The target is a DsrE/DsrF-like family protein from Candidatus Methanofastidiosa.

Target sequence: MNKIAIVAYSGEINNFVDALETALEKVHKGEEVKLIIEGEATHCIKDILNSNSPYRFLYNEIKNSGIIDCICETCSKHNGLDTFAKVEGFQLRGESYGHPSLINYSRNEYELVFY

Starting binder sequence: SRIKMRFHLRRRDDDGRVRSADISITVSEDEYEDALRDVRDRFDPPVDLPYEYTKYALILLALLRFDDDGDDDEAEFARAYAEDFLDYMERRRR

The two are predicted to dock like this:
Amino acid sequence: MNKIAIVAYSGEINNFVDALETALEKVHKGEEVKLIIEGEATHCIKDILNSNSPYRFLYNEIKNSGIIDCICETCSKHNGLDTFAKVEGFQLRGESYGHPSLINYSRNEYELVFY
Amino acid sequence: SRIKMRFHLRRRDDDGRVRSADISITVSEDEYEDALRDVRDRFDPPVDLPYEYTKYALILLALLRFDDDGDDDEAEFARAYAEDFLDYMERRRR
């Protein structure tokens, strides 16, 4: 069983959507998937939810699948998104200089994939 | 103790075209931690850019795999991507 930790870090909406679509594809194939939201990608969820985005359905499937493991604490605070993240039920993590520790995913045998 | 990483990098060139590459690296935990420390020390402490440290560290890790390895297309892409990012960071510091 492949274990994949997808790190969405780009603020480009197309990269974020690619990450979400890849995550769902792998979940549907029975792979173990974790999604970590970092950097400028922390804006993308709010951007999707603030409009009639065609990506709302995709985001809802991702959230309902329970694969969003955490959102970067420092990045969320910098972008004014920490209250939003709490309301959405996301975990904010910043144990590595304000960012989620990626080495721990590797230690649990996840391959890291960056979008 | 080995870290497998795969990067889907996208870079806009001078004529506005978006180009992409998939780059895979494997590094030790010590190499990874050293790269994070080098990034942090290089921009210690950048007032405006703390959330970009992870992105910069990932770029430096990619460069560790391609530094002085010649001219294959992945190495050239990774170096160009890293230079764009470093230029971005320098502009943000001004």

All structures and changes in binding described here were predicted by computer, and none was measured.

## Round 1: E33Q

We began in the binder's first helix, where E33 rested against the target's I103. With E33Q, the modelled interaction stayed about the same. The glutamine only grazed I103, suggesting that neither the charge nor that contact mattered much. The starting design remained the baseline.

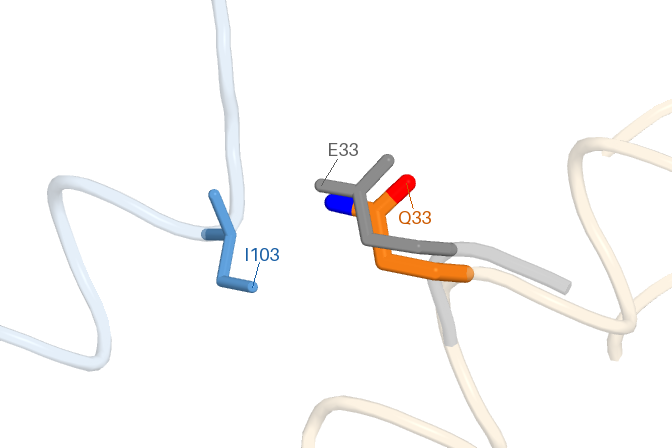
E33Q beside target I103, with the old side chain gray, the new one orange and target residues blue. Dashes in these pictures mark polar contacts in a single prediction; the text goes by what most predictions agree on, which may be fewer bonds.

## Round 2: I3V

On the binder's first strand, I3 lay against the target's I103 and S106. Trimming it to valine strengthened the modelled interaction, and I3V entered the baseline. V3 kept only the S106 contact, while binder P50 and Y51 lost hydrogen bonds to the target, so the contacts don't explain the gain.

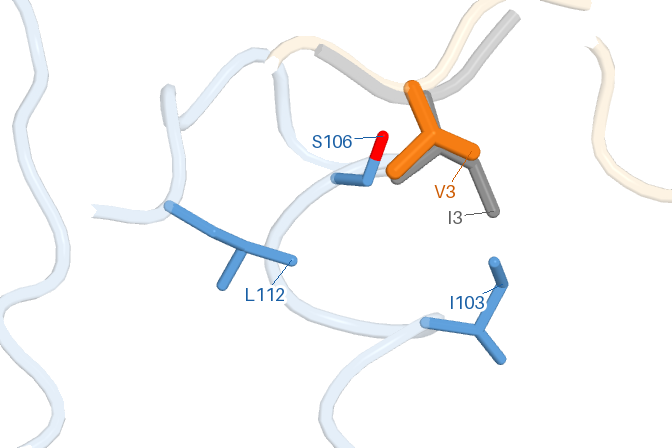
I3V with target I103, S106 and L112.

## Round 3: E29P/Y56N

Binder E29, in the first helix, touched the target's I103 and formed a salt bridge with its R107. Binder Y56, in the second, leaned on target Y9. The modelled interaction got weaker with E29P/Y56N, and the pair was dropped. The binder shifted, the salt bridge vanished, and both new residues made only faint contact. Lost charge pairing, lost aromatic packing or proline's strain on a helix could each have contributed.

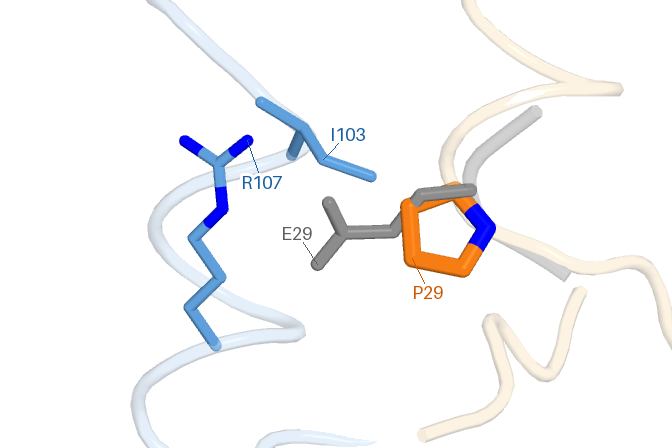
E29P near target I103 and R107.

## Round 4: K55R

K55, in the binder's second helix, packed against target Y9. K55R left the modelled interaction essentially unchanged, and the baseline stood. Arginine met the same ring, probably because both side chains offer a long hydrocarbon stem.

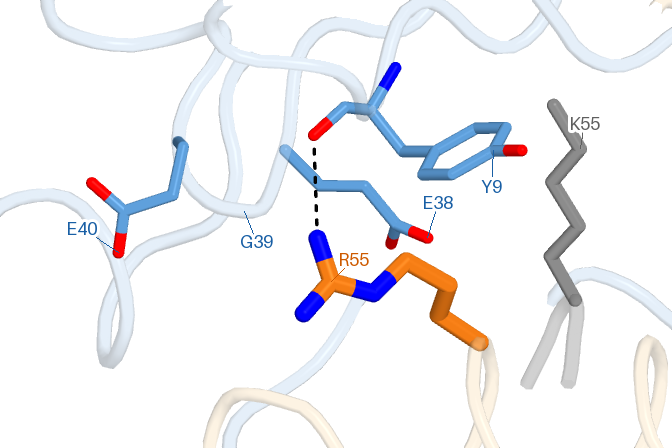
K55R with target Y9, E38, G39 and E40, the old binder overlaid on the new pose.

## Round 5: M5F/R6Y

The binder's first strand paired with the target's last strand. There, binder M5 contacted target L112 and F114. Binder R6 hydrogen-bonded to their backbones, touched V113 and formed a salt bridge with E111, though it lay near the target's positive K26.

M5F/R6Y made the modelled interaction much weaker and was discarded. The backbone bonds and packing survived, but the salt bridge did not. Two aromatic rings may have fitted poorly along this strand, though their effects couldn't be separated.

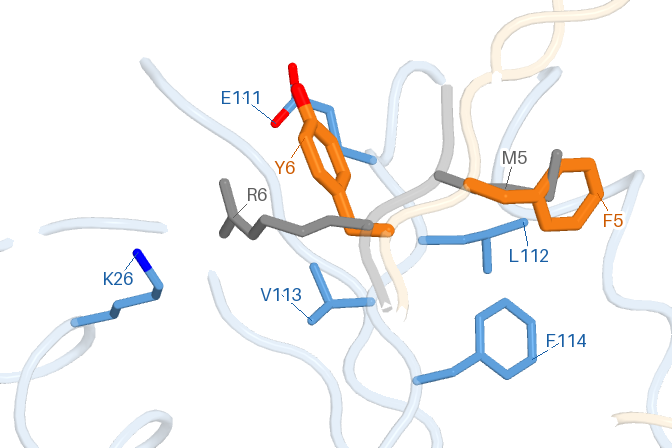
M5F/R6Y with target K26, E111, L112, V113 and F114.

## Round 6: K55M/A75R

This round paired a swap at binder K55, still against target Y9, with one at A75, a third-helix residue without steady target contact. The modelled interaction grew stronger, so both joined the baseline.

M55 reached the target's F114 as well as Y9, and binder Y51 gained contacts with target Y9 and E38. An uncharged, flexible chain plausibly suited those two aromatic rings. R75 had no steady contact either, but an indirect contribution remained possible.

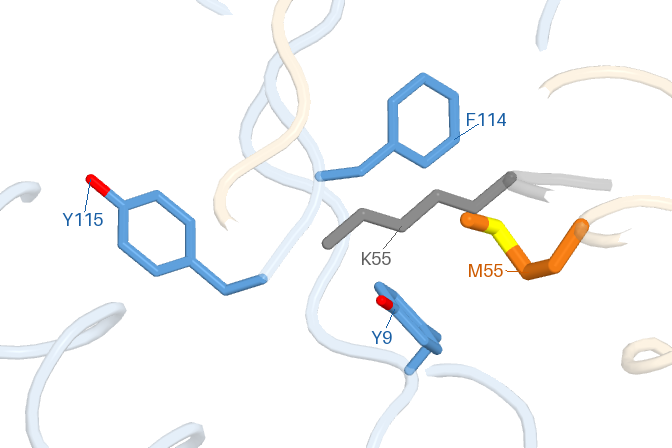
K55M with target Y9, F114 and Y115.

## Round 7: Y51H

In the binder's second helix, Y51 touched target Y9, E38, G39 and H99. Y51H made little difference to the modelled interaction and wasn't kept. Histidine lost Y9 but still covered E38 and G39, and its backbone hydrogen-bonded to H99. A smaller ring apparently sufficed.

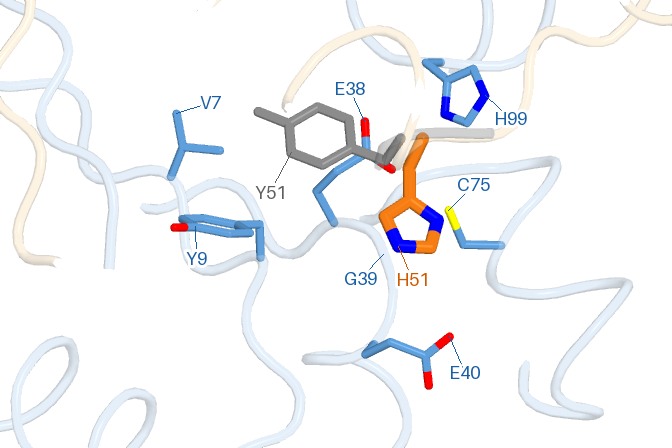
Y51H with target V7, Y9, E38, G39, E40, C75 and H99.

## Round 8: R6N

Back on the paired strand, binder R6 sat between its salt-bridge partner, target E111, and the like-charged K26. The modelled interaction held level with R6N, leaving the baseline alone. Asparagine hydrogen-bonded to E111 and preserved the backbone pairing and V113 contact. The salt bridge thus looked dispensable, perhaps because repulsion from K26 left with it, and its loss alone seemed unlikely to explain round 5.

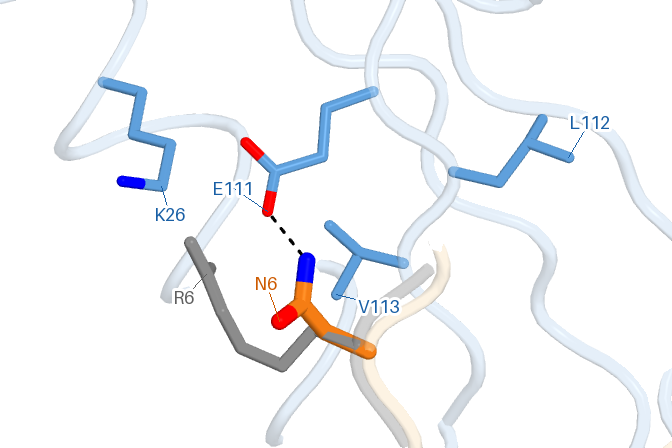
R6N with target K26, E111, L112 and V113.

## Round 9: E29I/M55R

Binder E29 held the salt bridge to target R107, while binder M55 lay against target Y9 and F114. Together, the swaps weakened the modelled interaction, and neither was retained.

The binder moved, and I29 touched only target I103. R55 left both aromatic rings for a salt bridge with target E38 and a hydrogen bond to H99. Those new bonds apparently couldn't repay what the two positions had lost.

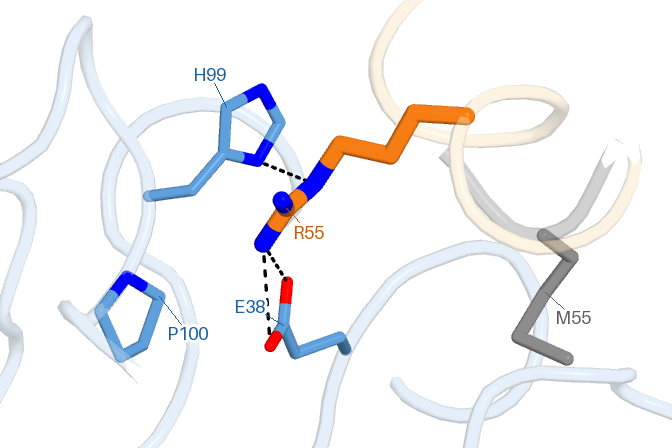
M55R with target E38, H99 and P100, the old binder superimposed on the new pose.

## Round 10: R40M/M55S

Here the swaps fell on binder R40, resting on target Y97 from the first helix, and again on M55, spanning target Y9 and F114. The modelled interaction came out weaker, so the baseline stayed.

M40 still met Y97, but S55 no longer reached F114, and binder Y51 lost its contacts with target Y9 and E38. Serine may have been too short, although R40M could have shared the cost.

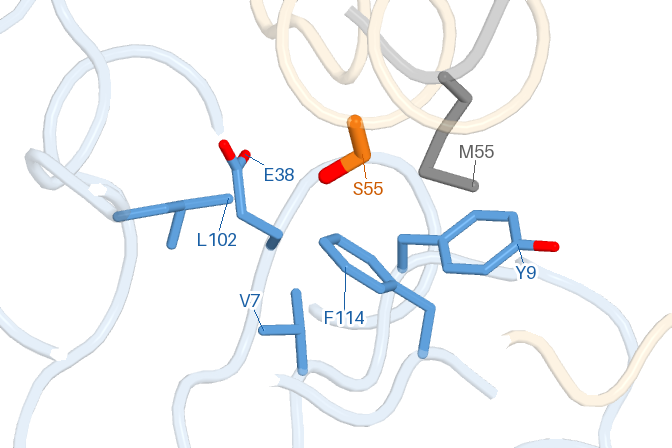
M55S with target V7, Y9, E38, L102 and F114.

## Round 11: L49T

L49, in the binder's second helix, made a backbone hydrogen bond to target H99. L49T produced no real change in the modelled interaction and was set aside. Threonine kept the bond, as one might expect when the side chain takes no part in it.

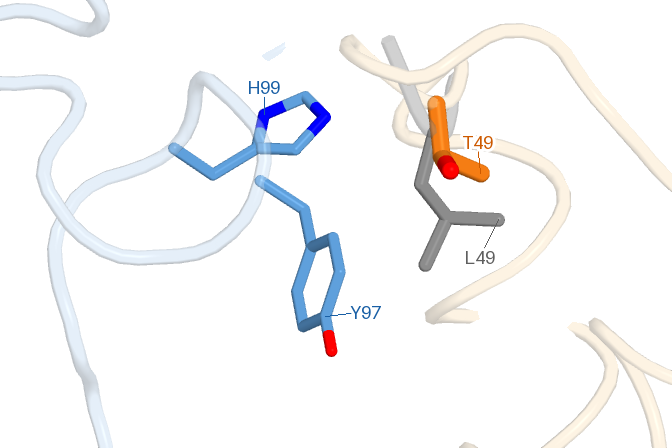
L49T near target Y97 and H99.

## Round 12: R10H/L58V

On the binder's first strand, R10 packed against and hydrogen-bonded to target N15, and formed a salt bridge with D18. Binder L58, in the second helix, touched target F114. R10H/L58V gave a weaker modelled interaction and wasn't adopted.

H10 still touched N15 but made neither polar bond, while V58 remained against F114. The missing bonds or valine's shorter reach might have been responsible.

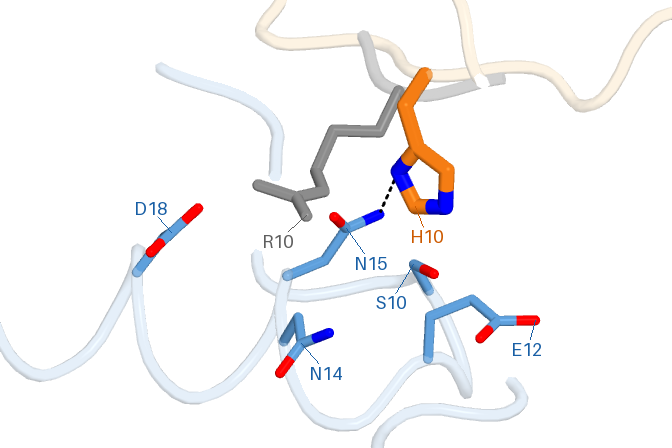
R10H with target S10, E12, N14, N15 and D18.

## Round 13: R10T/Y81F

Binder R10, bonded to target N15 and D18, now changed along with Y81, which hydrogen-bonded to target Y9 from the third helix. The modelled interaction barely moved, and the baseline was unchanged.

T10 kept a hydrogen bond to N15, F81 hardly reached Y9, and binder Y88 gained a hydrogen bond to target E40. Neither the D18 salt bridge nor the Y81 hydroxyl appeared essential, though the new bond may have compensated.

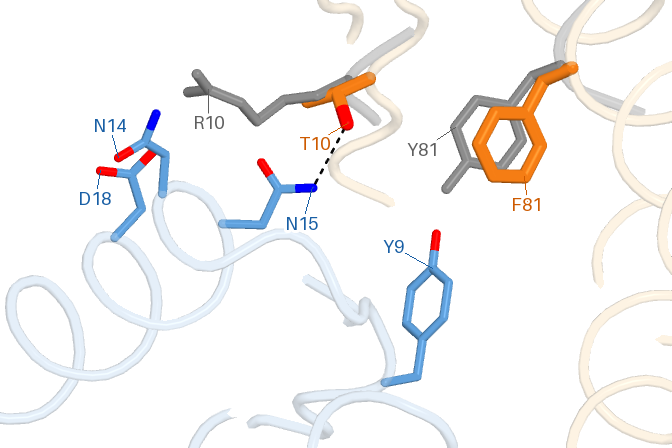
R10T/Y81F with target Y9, N14, N15 and D18.

## Round 14: P50Y/T54R

In the baseline's second helix, P50 only brushed target H99, and T54 had no lasting target contact. With P50Y/T54R, the modelled interaction became much stronger, and both swaps were carried forward.

Y50 packed against the target's Y97 and H99. R54 formed a salt bridge with target E38, hydrogen-bonded to the backbone of P100 and touched L102. Nearby, binder V47, D48 and Y51 gained contacts with target H99, H78 and E40, respectively. The larger side chains probably filled unused space with matching chemistry, though neither was tested alone.

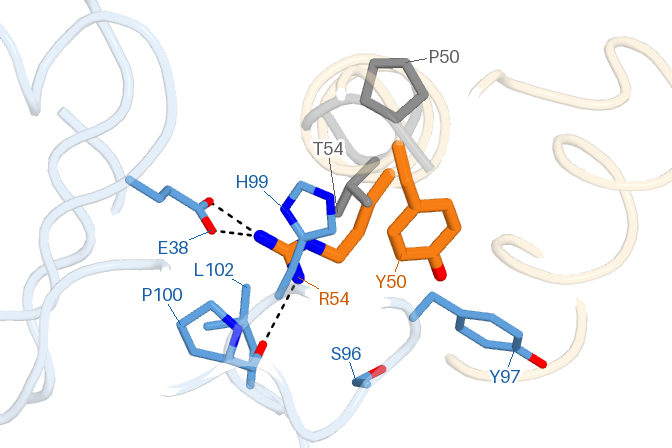
P50Y/T54R with target E38, S96, Y97, H99, P100 and L102.

## Round 15: R2K/R10K

On the first strand, binder R2 made a backbone hydrogen bond to target S106, and R10 engaged target N15 and D18. Two lysines left the modelled interaction about where it was, so the baseline kept its arginines.

K2 preserved the backbone bond, and K10 kept D18 while losing N15. Taken with rounds 12 and 13, this hinted that one polar bond from position 10 might be enough.

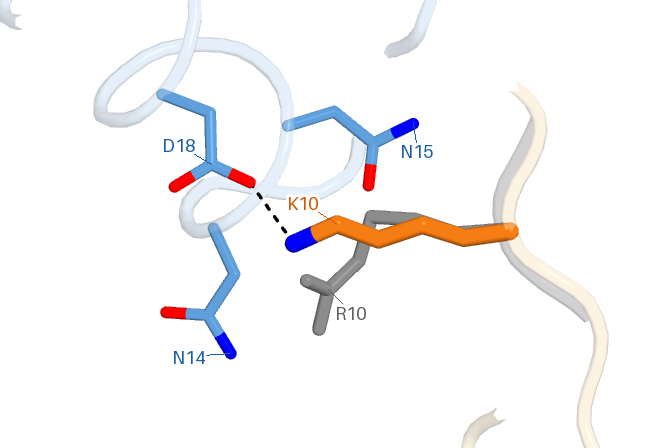
R10K with target N14, N15 and D18.

## Round 16: Y51G

By now, binder Y51 touched target Y9, E38, G39, C75 and H99, and hydrogen-bonded to the backbone of E40. The modelled interaction weakened sharply with Y51G, and the tyrosine stayed.

Glycine scarcely touched E38 and H99, and binder V47 and D48 lost their bonds to target H99 and H78. Since histidine had been tolerated earlier, removing the ring probably left a hollow, and glycine may also have loosened the helix.

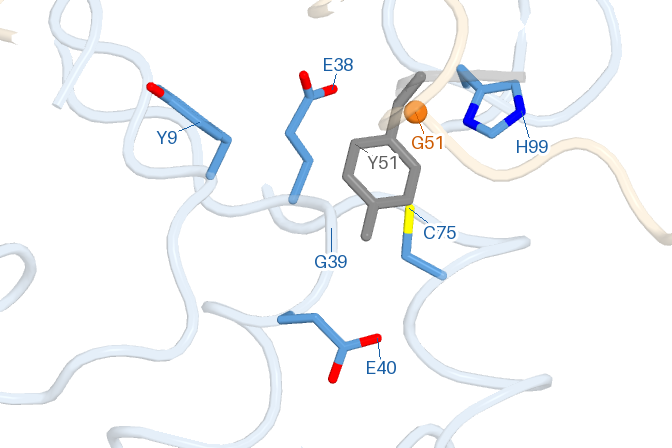
Y51G with target Y9, E38, G39, E40, C75 and H99.

## What this target wants

The best design came from round 14. It carried I3V/P50Y/T54R/K55M/A75R, and its modelled interaction was much stronger than the starting design's.

Final binder sequence: SRVKMRFHLRRRDDDGRVRSADISITVSEDEYEDALRDVRDRFDPPVDLYYEYRMYALILLALLRFDDDGDDDEREFARAYAEDFLDYMERRRR

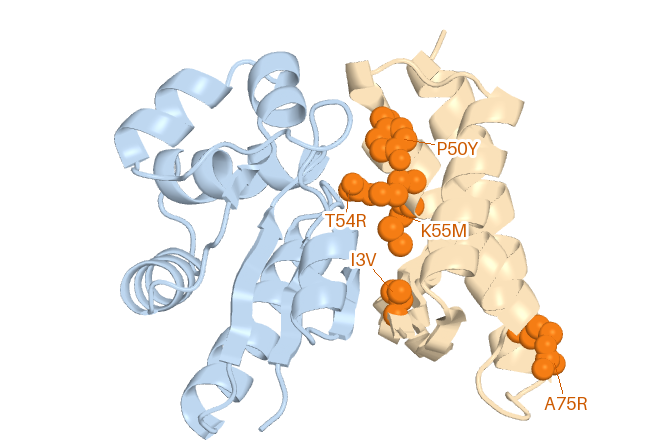
The final complex, with the target pale blue, the binder pale orange and side chains changed from the start as orange spheres.

The predictions favored a binder strand whose positions 4, 6 and 8 paired with the backbone of target L112 and F114. Along it, they preferred valine to isoleucine at 3, accepted arginine or asparagine at 6, and seemed to favor a side chain at 10 that could bond to target N15 or D18.

In the binder's second helix, they favored a ring at 51 over target E38 and G39, and tyrosine at 50 against target Y97 and H99 together with arginine at 54 reaching target E38. Methionine at 55, introduced alongside A75R, appeared to suit target Y9 and F114. In the first helix, they leaned toward keeping glutamate at 29 opposite target R107.

The clearest things to avoid, by these predictions, were glycine at binder position 51 and aromatic rings at 5 and 6 together. Removing E29, replacing M55 with serine or arginine, and shortening R10 and L58 together also looked unfavorable, though that evidence came entirely from paired swaps.